# Mutating a minibinder against a MobA-like NTP transferase domain-containing protein

The target is a MobA-like NTP transferase domain-containing protein from Alphaproteobacteria.

Target sequence: MSALILLLAAGTSTRMRGTDKLLEPVDNQPLLRLMAERCIKAGETRIILGPDQARRHAALADLDAHIVEAEGEDGMAASIRAGVKEVKTRSVMIVLADMPEITASDLHLLLSLHAQGLSPIIQAATHDGTPGQPVVFAAKYLKKLAALQGDEGAKSILTAHRHDVVRIPLQGDRATLDLDTPEAWAAWRASR

Starting binder: QEIFLNFSDSDEFLKSLARHFFEYDDDLSDEEIFERVKIIAKAVGIEFDFDLEDIKIIREEFKQ

Co-folded model of the target and the binder:
Amino acid sequence: MSALILLLAAGTSTRMRGTDKLLEPVDNQPLLRLMAERCIKAGETRIILGPDQARRHAALADLDAHIVEAEGEDGMAASIRAGVKEVKTRSVMIVLADMPEITASDLHLLLSLHAQGLSPIIQAATHDGTPGQPVVFAAKYLKKLAALQGDEGAKSILTAHRHDVVRIPLQGDRATLDLDTPEAWAAWRASR
Amino acid sequence: QEIFLNFSDSDEFLKSLARHFFEYDDDLSDEEIFERVKIIAKAVGIEFDFDLEDIKIIREEFKQ
């Protein structure tokens, strides 16, 4: 059974000062749609949205993915809980929607290394080894993922189970580069 | 079964990495693919005597 990809797209854009970061255009389409297409190309995908995100729903129209709504007020933990709901026997890969340099090839690589049995947890890192995202978790972690609380997401699992983590350096800083402010967007567009 | 911590199948693992890049990053040069394979091998603790010529040989096999 192949791994399930969880694209986390429920977060608000409070640091974007009135705009939705995931709807900012990249190559003539919303960033969210670009990232969703990359995930779908790499495998079976769930996309996690928050309540009242009609414009994000519209950006995902006609995609071959299951959209679920996050429940609860604790941010990334709520999104992960929603994403793993009723998942019992599959590995999952957690992908953040605001990381525009993560490619479908990067996603395939991490999934393939996990499927080959490299480690129960495969975590992307920067070129020089700084840990980041995405992260693949073996099915034995599903109960822990379903029980996450607070605003650190899966970091507590990574810290508690570091002996199960193998870090895979991707090109450049793509495993840590996220676009969460207008300044980050401007810098990224300028560097393309 | 534990091949990622065992060097007995290192060459097949490294070849699988190269083939991944041939398929999913078809705009990369052999030099770029070799560098990515080296970085990943180092990160997972695999020693290898795999060189750039091996990438070229694997690419020719992959095309067939």

All structures and binding outcomes here are computed predictions, and none has been measured in an assay.

1. The first round changes Leu5 to Tyr in the binder's N-terminal loop, where the leucine has no stable contact. With this mutation, binding is likely to be better. The tyrosine grazes the target's Gln116, Gly117 and Leu118, probably because the larger ring reaches surface that leucine cannot. This variant becomes the parent, the design on which further mutations are made.

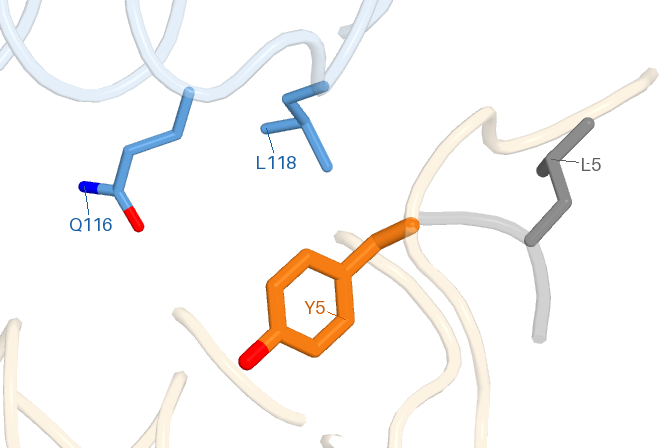
Leu5 to Tyr beside the target's Gln116 and Leu118, with the old side chain gray, the new one orange and target residues blue. In every panel, a dashed line is a polar contact in that particular model; a bond that most other predictions lack is treated as absent in the text.

2. Asp25 to Glu alters a loop residue that hydrogen-bonds to the target's Ser105. Affinity will probably increase. Glutamate keeps the bond and also packs against the serine, so its extra methylene seems worth bringing a negative charge near the target's Asp106. The mutation is kept.

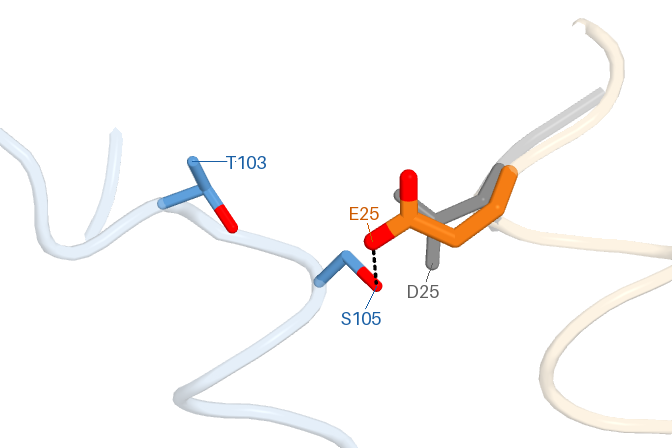
Asp25 to Glu, with the target's Thr103 and Ser105.

3. This round combines Phe4 to Lys, Ser29 to Thr and Ile39 to Asn. The first two are loop residues with no lasting contact in the parent, while Ile39, on helix 2, rests on the target's Pro169. The variant looks like a better binder in the model, and all three mutations carry forward. Asn39 stays on the proline and adds a hydrogen bond to the target's His127 backbone, Lys4 brushes its Gln116, and Thr29 makes no stable contact.

The binder also resettles. The backbones of its Ile3 and Tyr5 now bond to the target's Gln116, and Tyr5 lies against Leu113, while binder Ser16 and His20 lose their bonds to the target's Gln116 and His108 respectively. The new bonds plausibly explain the gain, but no single mutation can be credited.

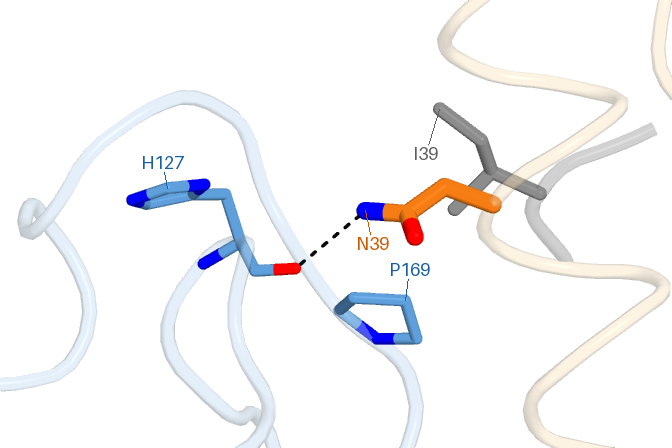
Ile39 to Asn, with the target's His127 and Pro169.

4. Next come Lys4 to Ser, Phe13 to Leu and Arg36 to Glu. Lys4 skims the target's Gln116, and Phe13, on helix 1, packs against its Leu113. Arg36, on helix 2, forms a salt bridge with the target's Asp106 and lies against Gln171, near the like-charged Arg174. This binder is predicted to stick less well, so the parent stays. Ser4 loses contact, Leu13 only grazes the target, and Glu36 keeps Gln171 without the salt bridge. The pose shifts and the loop's backbone bonds to Gln116 break. Thinner packing at position 13 or an acid facing Asp106 could be responsible.

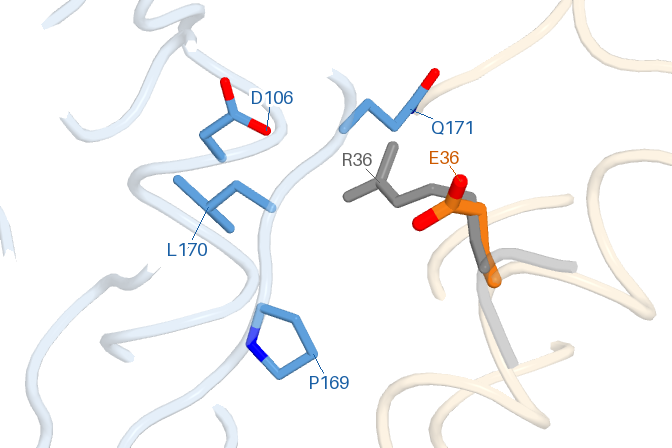
Arg36 to Glu, with the target's Asp106, Pro169 and Gln171.

5. Phe13 to Trp and His20 to Trp accompany Arg36 to Val. Besides the Phe13 and Arg36 contacts just described, this involves His20 on helix 1, which hydrogen-bonds to both side chain and backbone of the target's Ser105 and packs against its His108 and Leu109. Binding is likely to be far poorer, and the variant is dropped. The model cannot place it reliably; two tryptophans may crowd the face of helix 1.

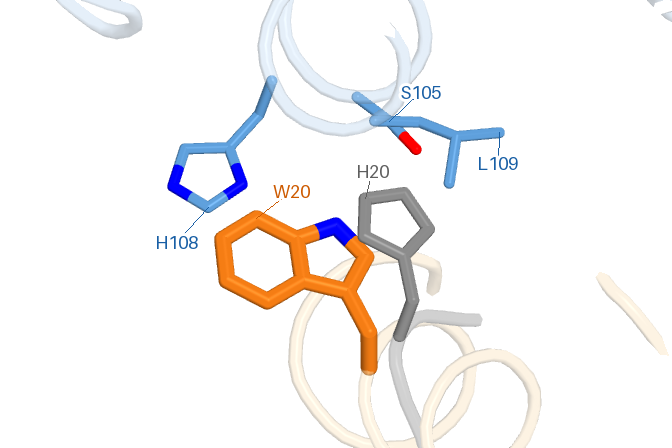
His20 to Trp, with the target's Ser105, His108 and Leu109.

6. Arg36 to Gln, made alone, replaces the binder's salt-bridge partner for Asp106. Affinity will probably stay put, and the parent is retained. Glutamine still packs against the target's Gln171. The salt bridge appears dispensable, perhaps because its loss also relieves repulsion from the target's Arg174.

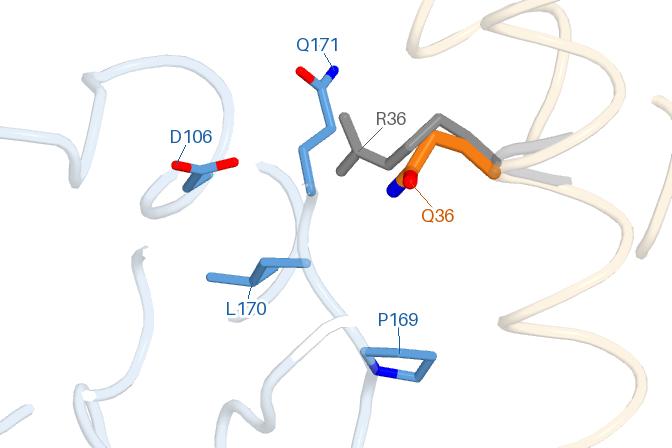
Arg36 to Gln, with the target's Asp106, Pro169 and Gln171.

7. Arg36 to Gln now joins His20 to Ile and Asn39 to Tyr, at residues that hydrogen-bond to the target's Ser105 and His127 respectively. The variant looks like a much worse binder in prediction and is discarded, with no dependable pose. Since Gln36 was tolerated alone, suspicion falls on the other two: isoleucine cannot make the histidine's bonds, and tyrosine is much bulkier than asparagine.

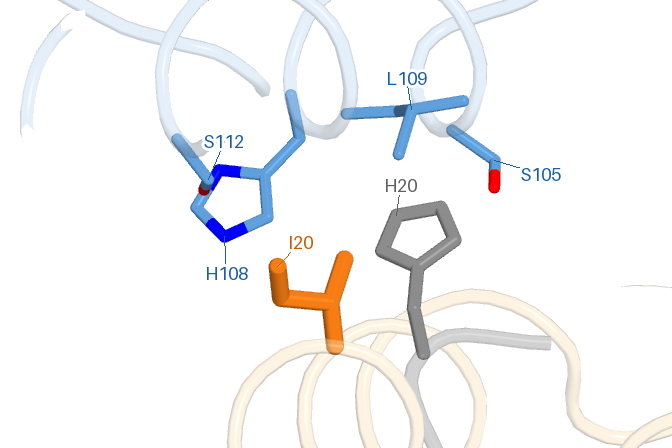
His20 to Ile, with the target's Ser105, His108, Leu109 and Ser112.

8. Asn6 to Asp changes a loop residue with no persistent target contact. The binder bearing it is expected to stick about as well as the parent, which stays. Aspartate finds no partner either, so the added charge presumably matters little.

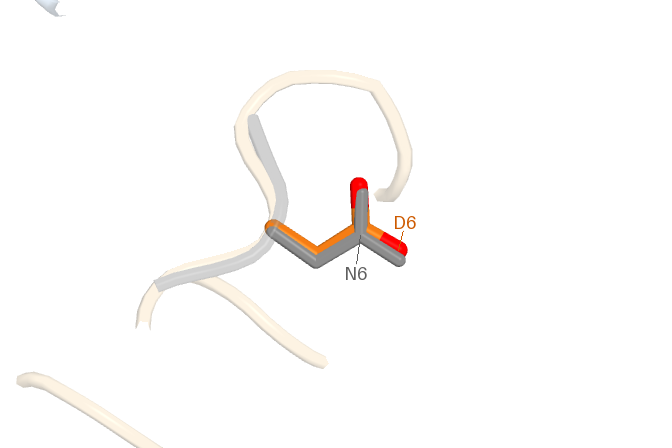
Asn6 to Asp, with no target residue close enough to draw.

9. Glu2 to Asp, Lys4 to Glu and Tyr5 to Trp all fall in the N-terminal loop. Glu2 and Lys4 graze the target's Gln116, while Tyr5 packs against Leu113 and Gln116 and bonds to the latter through its backbone. If these are made, binding is likely to be poorer, so they are not kept. Asp2 loses contact, Glu4 brushes the target's Leu118, and Trp5 moves onto that leucine. Binder Ile3 trades its Gln116 bond for packing on the target's Val166, suggesting that the loop has slipped into a less favorable position.

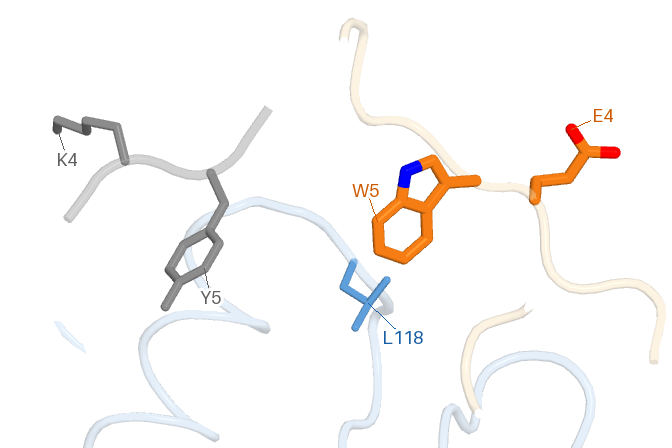
Tyr5 to Trp and Lys4 to Glu, with the target's Leu118.

10. Phe7 to Lys replaces a loop ring lying across the target's Leu113, Gln116, Gly117 and Leu118. Affinity will probably be about unchanged, and the parent stands. Lysine holds none of those contacts, and the loop's backbone bonds to Gln116 go as the binder shifts. However, binder Gln1 now packs against the target's Val166 and Arg167 and bonds to the Arg167 backbone, which may compensate.

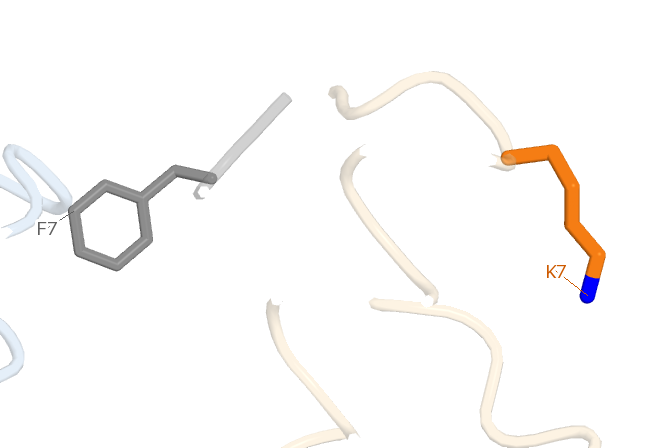
Phe7 to Lys, with no target residue near enough to show.

11. Tyr5 to Lys replaces the other loop ring that lies on the target's Leu113 and Gln116. This variant is predicted to be a worse binder and is set aside. Lysine makes no stable contact, the pose moves, and binder Ile3 loses its Gln116 bond. Binder Ser16 and His20 regain their earlier bonds, apparently without making up the loss. As leucine also fared worse here, the tyrosine ring probably helps seat the loop.

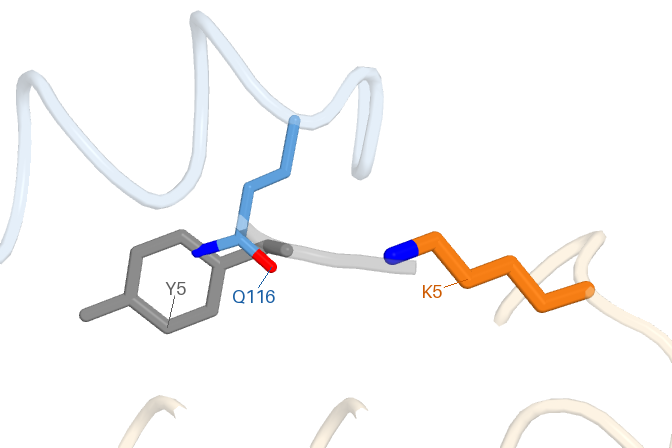
Tyr5 to Lys, with the target's Gln116.

12. Phe7 to Leu comes with Leu28 to Phe and Ala43 to Pro. Phe7 covers the patch around the target's Leu113, Leu28 is a loop residue without steady contact, and Ala43, on helix 2, sits against the target's Pro169. The binder is expected to stick far less well and is not kept. No reliable pose emerges, but proline is a natural suspect because it disrupts helical hydrogen bonding.

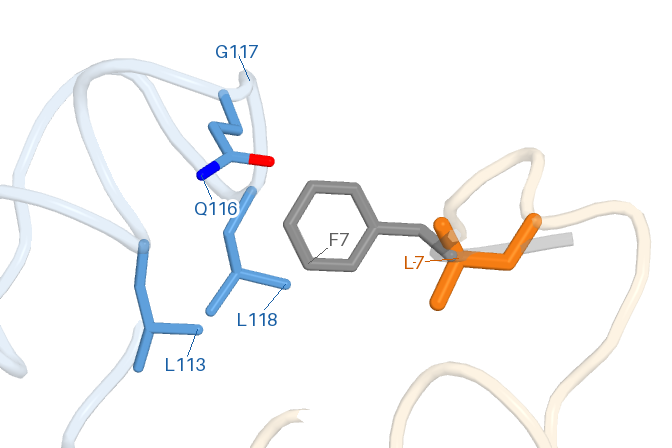
Phe7 to Leu, with the target's Leu113, Gln116, Gly117 and Leu118.

13. Phe7 to Leu returns with Glu25 to Trp and Ile40 to Val. Glu25 bonds to the target's Ser105, and Ile40, on helix 2, packs against its Ile168 and Pro169. With these mutations, binding is likely to be much poorer, so the parent remains. The model gives no trustworthy complex. Losing the carboxylate and shortening the isoleucine could each weaken a contact.

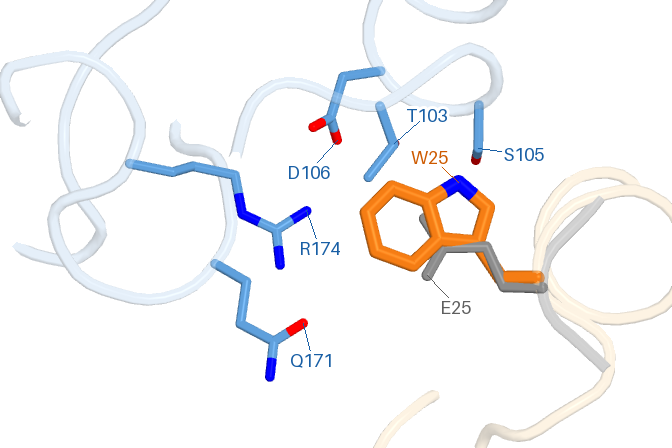
Glu25 to Trp, with the target's Ser105, Asp106, Gln171 and Arg174.

14. Ile3 to Tyr and Asn39 to Lys are combined with Phe7 to Lys. Ile3's backbone bonds to the target's Gln116, Asn39 bonds to its His127, and Phe7 lies over the Leu113 patch. Affinity will probably fall sharply, and the variant is dropped. In the shifted pose, Tyr3 only grazes the target's Leu118, Lys7 is disengaged, and Tyr5 loses its hold. Lys39 keeps Pro169 but not the His127 bond. Lys7 was tolerated alone, so the other mutations, or the combination, presumably do the damage.

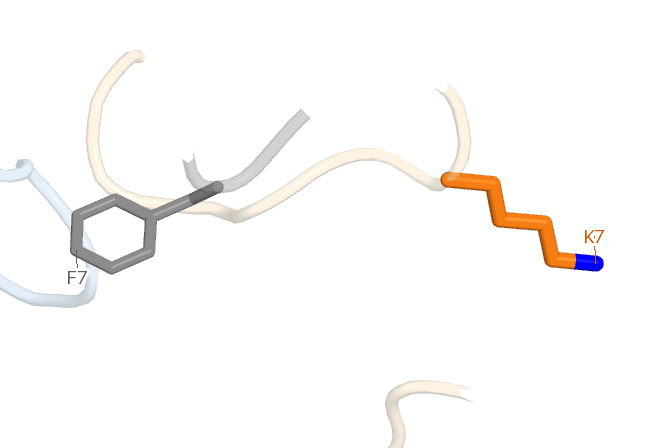
Phe7 to Lys, with no target residue within drawing range.

15. Lys4 to Arg, Phe13 to Tyr and Glu25 to Gly change residues that touch the target's Gln116, Leu113 and Ser105 respectively. The variant looks like a far weaker binder in the model and goes no further. Without a credible pose the cause is uncertain, though glycine has no side chain to bond with Ser105, and tyrosine brings a hydroxyl to a nonpolar contact.

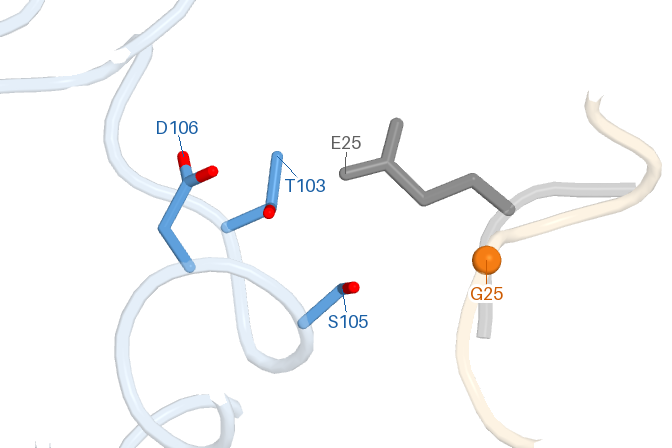
Glu25 to Gly, with the target's Thr103, Ser105 and Asp106.

16. Glu2 to Arg is made with Leu14 to Asn on helix 1 and Ile33 to Val on helix 2. Glu2 brushes the target's Gln116, and the other two have no stable target contact. This binder is predicted to stick better and becomes the parent. Arg2 still only brushes Gln116, and Asn14 and Val33 gain no partners, so the contacts do not explain the improvement.

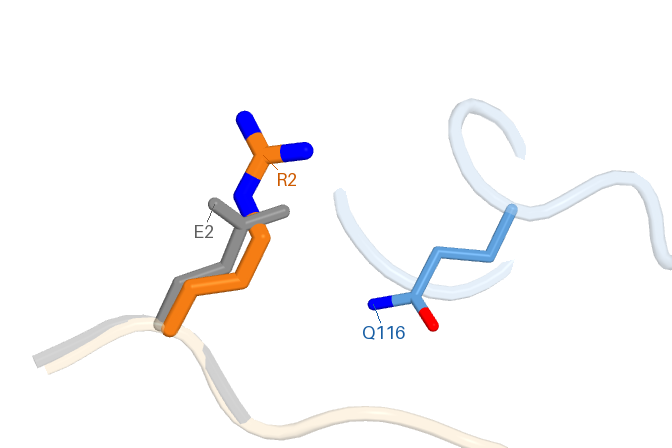
Glu2 to Arg, with the target's Gln116.

17. Phe7 to Tyr joins Ile40 to Leu and Ala43 to Leu. Phe7 spans the Leu113 patch, Ile40 lies on the target's Ile168 and Pro169, and Ala43 also meets that proline. If these are made, binding is likely to be far poorer, and the parent is retained. Tyr7 keeps only the target's Gln116, Leu40 moves to its Leu109, and Leu43 stays on Pro169. The binder shifts and loses its backbone bonds to Gln116, possibly because the reshaped helix 2 no longer fits against the target's strand.

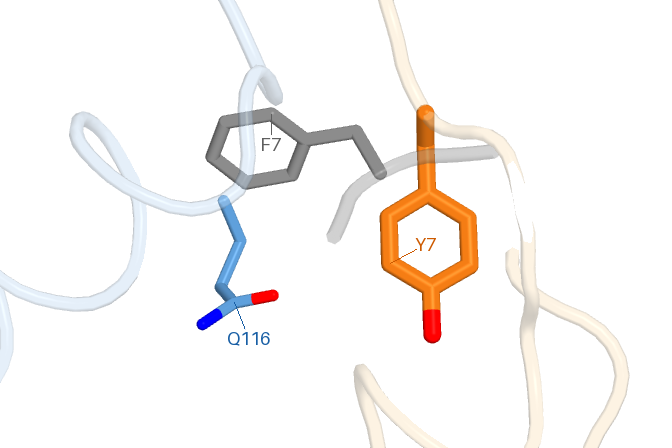
Phe7 to Tyr, with the target's Gln116.

The best design comes from round 16 and includes the mutations of rounds 1, 2 and 3. It is predicted to bind far better than the starting binder, with a confidently modelled interface.

Final binder: QRIKYNFSDSDEFNKSLARHFFEYEDDLTDEEVFERVKNIAKAVGIEFDFDLEDIKIIREEFKQ

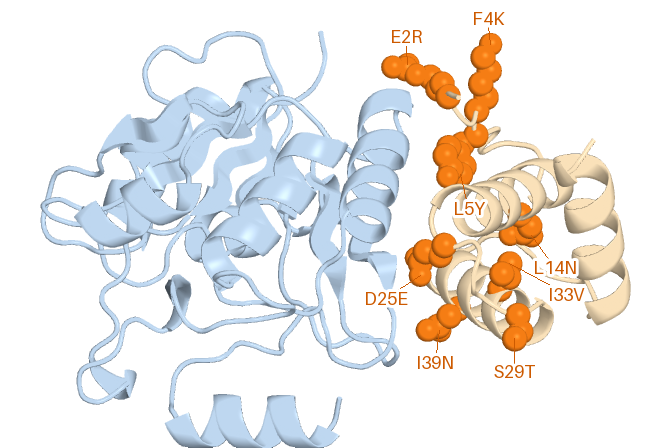
The final complex, with the target pale blue, the binder pale orange and side chains that differ from the start as orange spheres.

The predictions favor a binder that covers three areas. Around the target's Leu113 and Gln116, they favor tyrosine at binder position 5, phenylalanine at 13, and a loop whose backbone bonds to Gln116. Phe7 packs here too, although lysine is tolerated. At the target's Ser105 and His108, they favor side chains that both pack and hydrogen-bond, His20 and Glu25, with Tyr24 alongside. Around the target's Pro169, they favor Asn39 reaching the His127 backbone, a branched Ile40 and a small Ala43. Position 36 need not be charged, since glutamine serves as well as arginine.

Lysine at position 5 is disfavored even on its own. Replacing Phe13, His20 or Asn39, putting tryptophan or glycine at 25, and altering Ile40 or Ala43 also look best avoided, though that evidence comes only from combined mutations.